A helical minibinder against Streptomyces thioredoxin

The target is a thioredoxin from Streptomyces: MSLIAFLSPNCAPCRTKLPELVAYATAEPGGPDRMLAVVVGEPEECERFVRELSPVARVVVEPKGGPVCAALRVDAFPATLRVHADRDRTVVIGHVVDLAREASRR

The starting design is a minibinder of 85 residues: MSSSALLRAYRRAMARMARFLSRHSSAATIIMIRLMRAQARRMRRAEREERRRRRRRRRSSRKLERLFSAFMIAMEFFVDLIISA

Predicted structure:
Amino acid sequence: MSLIAFLSPNCAPCRTKLPELVAYATAEPGGPDRMLAVVVGEPEECERFVRELSPVARVVVEPKGGPVCAALRVDAFPATLRVHADRDRTVVIGHVVDLAREASRR
Amino acid sequence: MSSSALLRAYRRAMARMARFLSRHSSAATIIMIRLMRAQARRMRRAEREERRRRRRRRRSSRKLERLFSAFMIAMEFFVDLIISA
């Protein structure tokens, strides 16, 4: 089971969410491969987010309206999606609002 | 890397992902297919922009490199998700 987080440096709630995501990802027993962090903005604006997330997640930087946001239908930030695959399908379960509760489900 | 070499690498990666998707006959590939389509649109736009820049001054493949790198990271995440299911 994995998480996809969408963050924008230009978004005040995202700046608040960043340390929570880093703490969650640091504690993940499966390591950085269990989180994809999609940081949305111009590359220069994203430098802090990339620096802090890179040790604990796979990190993508893309512009507003980019391919990953389009594919997952994300247009508001922050967003955190719980994703898993079973034998026959990949299922996006939905938005995760409470990372502490999500950590206890592991 | 030159723009031509980068685009060839990108097309090879797209073909590899298409072959992966043909081997996994589940609905699990819908997100990957949407990502490939969105990436293709963005690459075409970036290629047109690069051609316009070449008319005025030296060209740069930095934007194309960033788009390709981001695409590969995201696709590999979904590949790994499917394989470890």

The site has two adjoining parts. The binder's second helix lies against a helical stretch of the target that presents P67, V68, A71 and L72. Its third helix covers target strands bearing I4, M35, L36, R58 and V60, while target V83, A85, R89 and V91 lie along one edge. All structures and binding effects described here are computed predictions, not measurements.

The first mutant combines L35N and Q39N, and its predicted affinity is far lower than that of the starting design. Binder L35 rests on target P67, V68 and A71, whereas Q39 only grazes P67. With asparagine at both positions, no reliable binding pose emerges. A polar amide probably suits this nonpolar patch poorly, although the two substitutions are not tested separately.

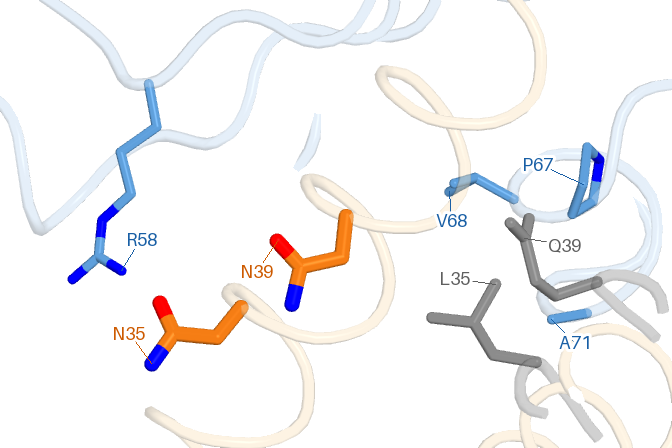
L35N and Q39N, overlaid on the earlier pose near target P67, V68 and A71, with old side chains gray, new ones orange and target residues blue. In every panel, a dashed line is a polar contact in that particular model; the description keeps to bonds found in a majority of the models.

The mutant with M17Y and A27E is expected to gain affinity. Binder position 17, in the first helix, has no lasting contact with the target as either residue. In the second helix, E27 reaches target V91, which alanine did not, while binder L81 loses contact with target H84. The longer side chain at 27 may help, but an indirect effect of the tyrosine cannot be excluded. Both substitutions are carried forward.

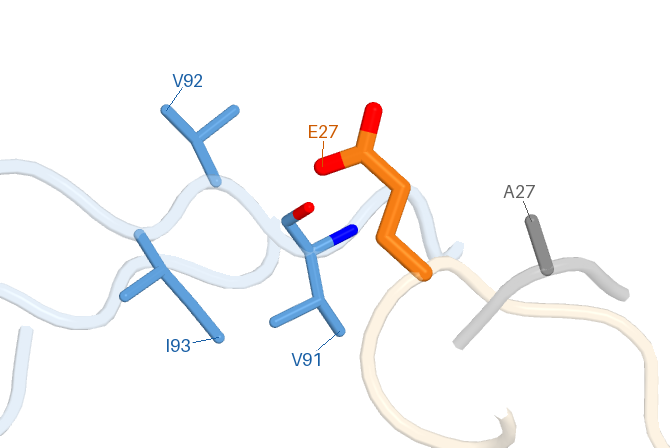
A27E beside target V91, V92 and I93.

Checked computationally on that background, Q39T looks like an upgrade. Threonine, like the glutamine before it, only brushes target P67, so its own contacts do not explain the gain. Binder L67, in the third helix, now also meets that proline, which may reflect a small adjustment in how the helices sit. The best design so far now carries M17Y, A27E and Q39T.

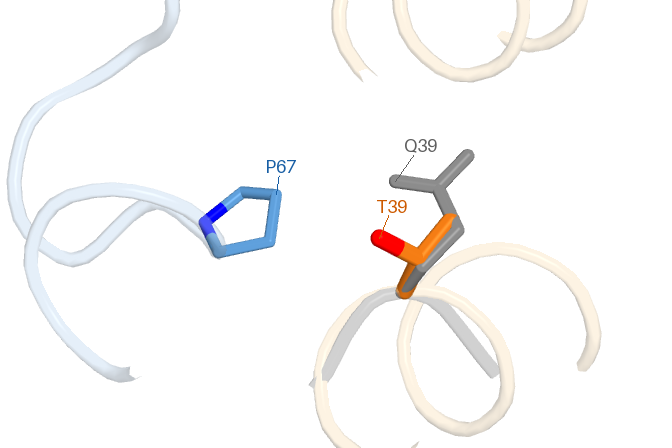
Q39T beside target P67.

With S26N and A28L, predicted affinity stays about the same. Neither binder position touches the target steadily in the best design so far. In the mutant, the loop residue N26 meets target R89 and V91, and L28 also meets V91. Binder I31 gains target I93, but binder F78 loses target L72. The gains and the loss may offset each other, and the pair is not kept.

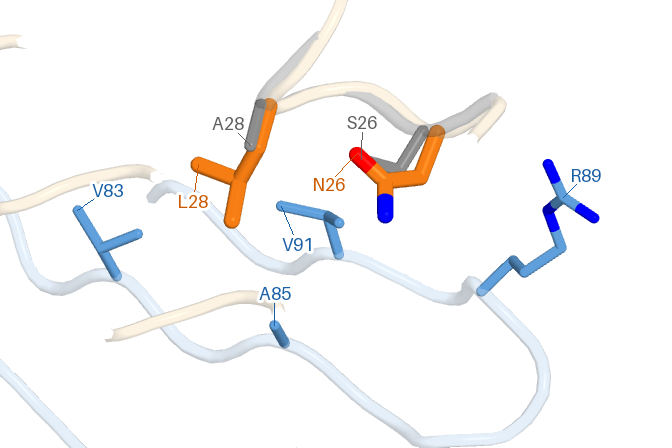
S26N and A28L near target V83, A85, R89 and V91.

Put simply, A28L with A85N is predicted to make the binder stick much as before. L28 again lies against target V91. At the binder's C terminus, where alanine scarcely reached target A85, asparagine rests on that residue and forms a hydrogen bond to its backbone. Such a bond may do little more than replace one to water. Neither substitution is retained.

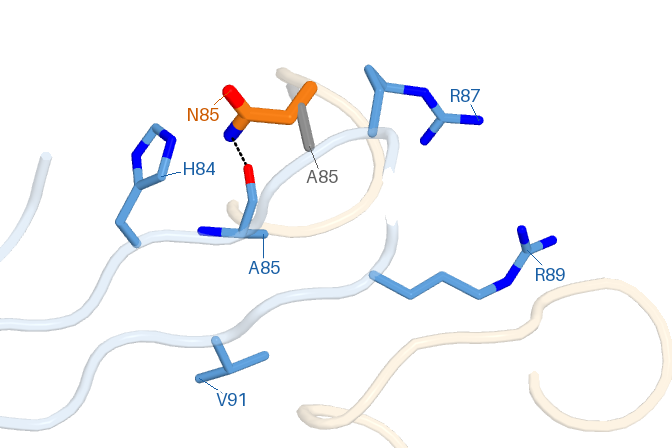
A85N near target H84, A85 and R87.

With E27L and D80K, the modelled grip is looser. Binder position 27 trades what is by now a light touch on target V91 for contacts with R89 and T90. Binder D80 forms a salt bridge with target R58; lysine pairs with target D33 instead, but brings its positive charge close to R58. Binder F78 also loses target L72. Charge repulsion is a plausible cause, though the leucine may contribute.

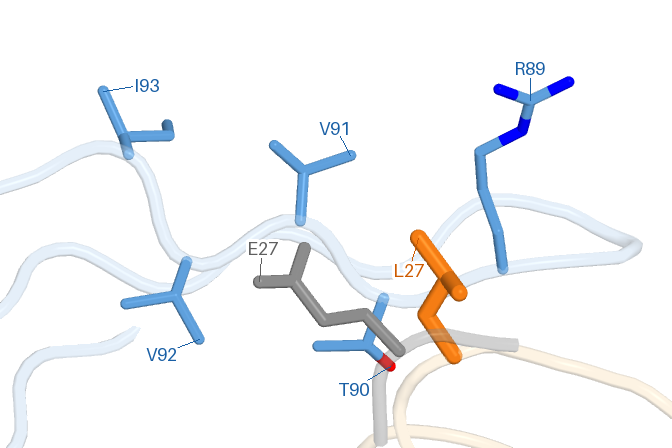
E27L near target R89, T90 and V91.

The I31T mutant's computed affinity is lower than that of the best design so far. Both side chains lie against target L72, so the contact survives while its chemistry changes. Threonine retains the branched shape of isoleucine but is smaller and carries a hydroxyl, which presumably makes it a poorer partner for leucine.

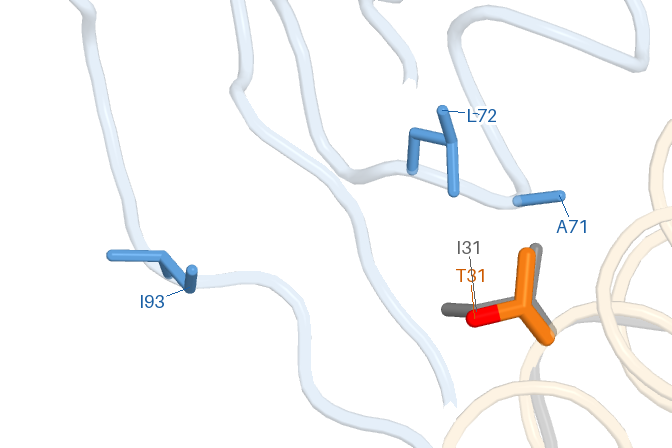
I31T beside target A71, L72 and I93.

The mutant with E27D and L35K is expected to lose a great deal of affinity. It has no dependable pose, so only the original contacts can be read: binder E27 skims target V91, while L35 sits on P67, V68 and A71. Placing a charge on that nonpolar patch is the likelier cause. Both mutants that replace L35 with a polar or charged residue fare very poorly, although each carries a second substitution.

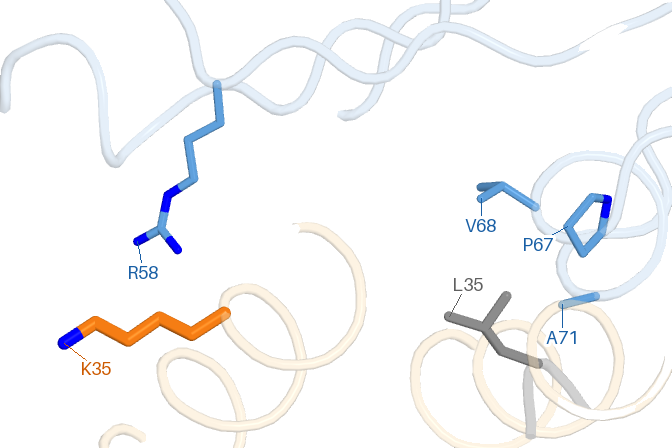
L35K, overlaid on the earlier pose near target P67, V68 and A71.

Modelled together, R34T and F77D look like a severe downgrade, and the binder cannot be placed with confidence. Binder R34 normally leans on target A71 and hydrogen-bonds to its backbone, despite the like charge of target R73 nearby. Binder F77 nestles among target S2, I4, M35, L36 and R58. The pair thus disturbs both parts of the site, and this mutant alone cannot apportion the loss.

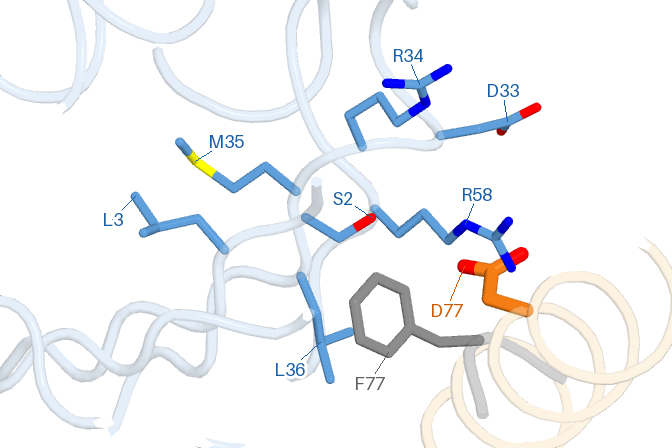
F77D, overlaid on the earlier pose near target S2, M35, L36 and R58.

With I82L, affinity is predicted to decrease. Binder I82 has no persistent contact with the target, and leucine makes only glancing ones with target R89 and V91. The two side chains differ in branching rather than size, and the contacts do not explain the result.

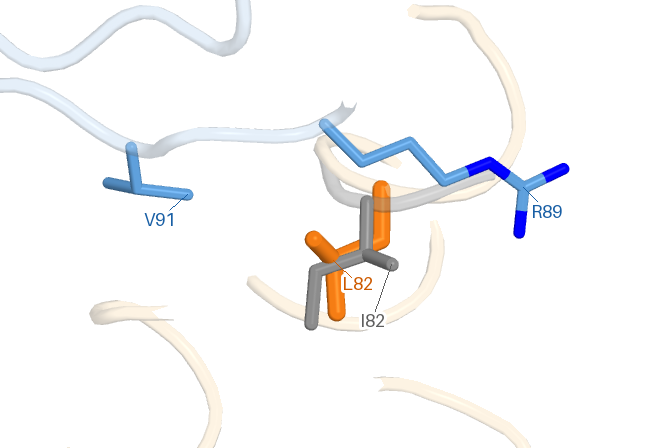
I82L near target R89 and V91.

On its own, F77D is predicted to make the binder stick far less tightly. Again no credible pose is found, so this substitution is damaging even with binder R34 intact. Phenylalanine spreads a broad nonpolar ring over the target strands around I4, M35 and L36. Aspartate offers little such surface and is costly to remove from water, and the nearby positive charge of target R58 apparently cannot compensate.

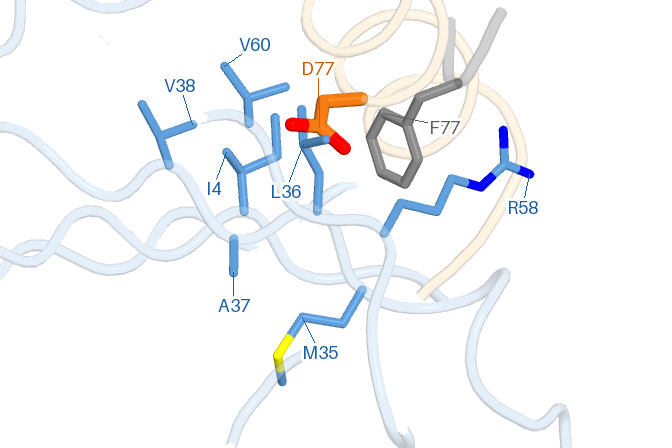
F77D, overlaid on the earlier pose near target I4, M35, L36, R58 and V60.

With A38L and R42A, the computed grip is about as tight as before. Binder A38 touches target P67, and leucine extends that contact to A70 and A71. One helical turn along, alanine gives up the hydrogen bond from binder R42 to the backbone of target G65, loses G66 and hardly reaches P67. The added packing may balance the loss, or both changes may matter little. The pair is not carried forward.

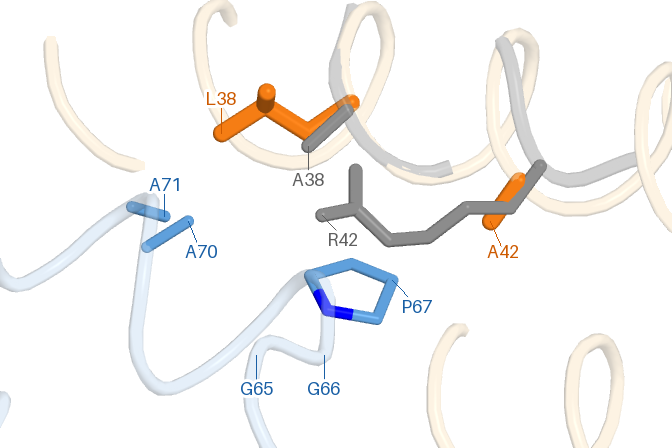
A38L and R42A near target G65, G66, P67, A70 and A71.

For A28L alone, predicted affinity is about the same as that of the best design so far. Leucine reaches target V91, where alanine makes no steady contact. All three mutants containing A28L show this contact and none improves, which suggests that extra nonpolar bulk here is tolerated but earns little. Alanine stays.

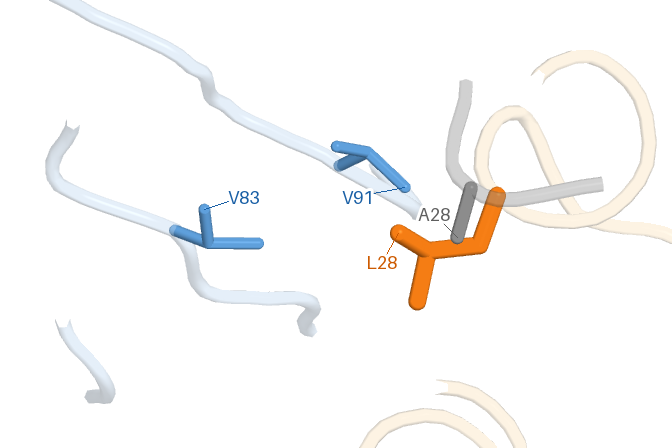
A28L near target V83 and V91.

The mutant with R42E and E76Y is expected to lose much of its affinity. Glutamate at binder position 42 still touches target P67 but loses G66 and the hydrogen bond to G65. Binder E76 lightly touches target R58, whereas tyrosine finds no stable partner. R58 also loses its contact with binder F77 and its salt bridge with binder D80. Since removing R42 is tolerated alongside A38L, the disruption around R58 may be the greater problem, though the new negative charge at 42 could also matter.

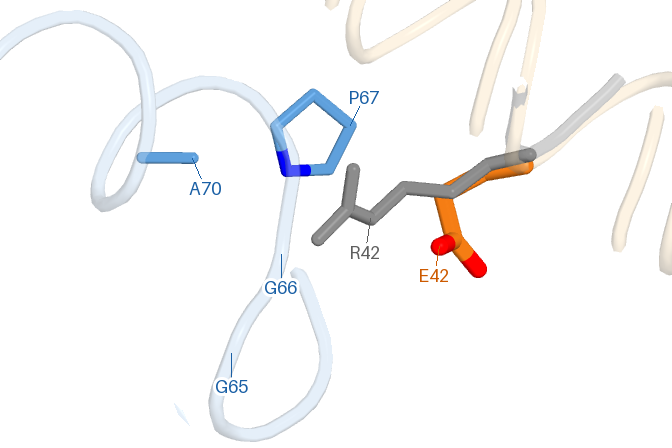
R42E near target G65, G66 and P67.

In the calculation, I73T looks like an even exchange and is not adopted. Isoleucine and threonine both rest on target V60. The same substitution is unfavorable at binder position 31, so the cost of a hydroxyl seems to depend on its surroundings; at 73 it may have better access to water.

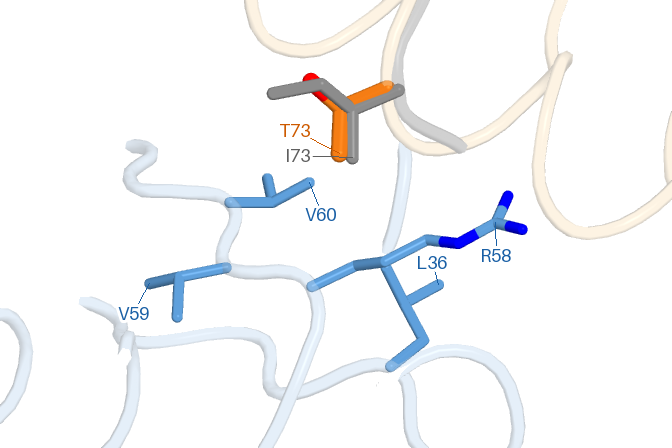
I73T near target L36, R58 and V60.

With F77V, modelled affinity decreases. Valine keeps target L36 and picks up target M1, as does binder L81, but the ring's contacts with S2, I4, M35 and R58 disappear. The loss is smaller than with aspartate. Together the two substitutions suggest that a nonpolar side chain preserves a bound pose, while a large one is needed to cover this surface.

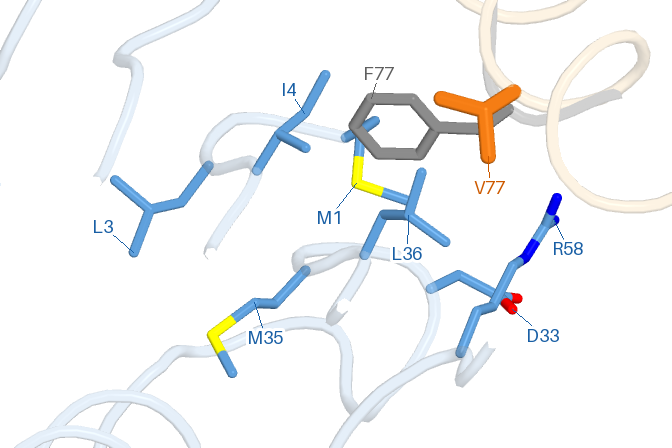
F77V near target M1, I4, M35, L36 and R58.

S26T is predicted to make the binder stick less tightly. Serine in this binder loop has no regular target partner, while threonine meets target R89, and binder I31 gains target I93. These added contacts do not account for the decline. Asparagine is tolerated here alongside A28L, so the branching of threonine next to the backbone may suit the loop less well.

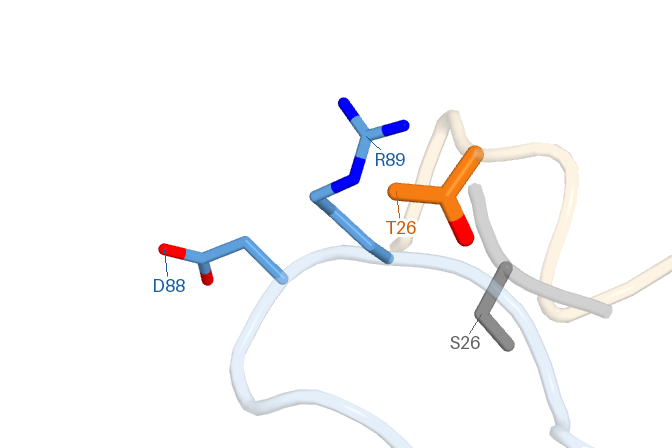
S26T near target D88 and R89, with the earlier binder overlaid on the new pose.

The best design overall carries M17Y, A27E and Q39T, has a confidently modelled interface, and is predicted to bind far better than the starting design: MSSSALLRAYRRAMARYARFLSRHSSEATIIMIRLMRATARRMRRAEREERRRRRRRRRSSRKLERLFSAFMIAMEFFVDLIISA

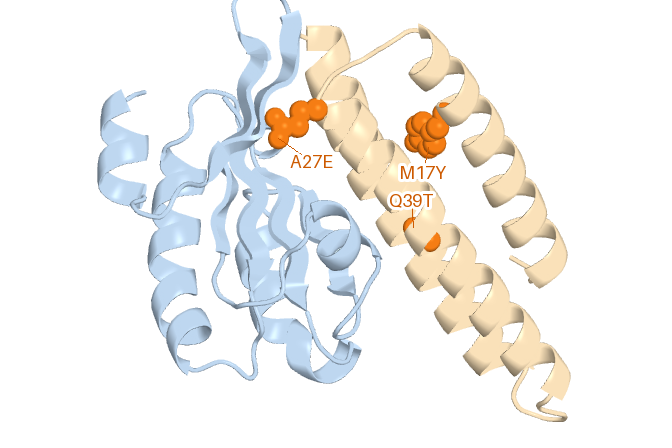
The final complex, with the target pale blue, the binder pale orange and the side chains that differ from the start as orange spheres.

The predictions favor a binder that covers both parts of this site with nonpolar side chains. On the target strands, the clearest preference is for a large hydrophobic residue at binder position 77, where phenylalanine outperforms valine and far outperforms aspartate. Binder F78 and L81 extend this surface to target I4, L72 and V83, although neither is varied. On the target helix, the predictions favor binder I31 against L72 and, on the evidence of paired substitutions, binder L35 against P67, V68 and A71. Around this core they favor an acidic residue at binder position 80, since both posed mutants that lose its salt bridge to target R58 do worse, along with threonine at 39 and the combination of Y17 and E27.

Added contacts at the edge near target A85, R89 and V91 bring no consistent predicted benefit, and binder position 73 accepts threonine. The changes to avoid are a small or charged residue at 77, a polar one at 31 or 35, threonine at 26, leucine at 82, and substitutions that disturb the binder's contacts with target R58.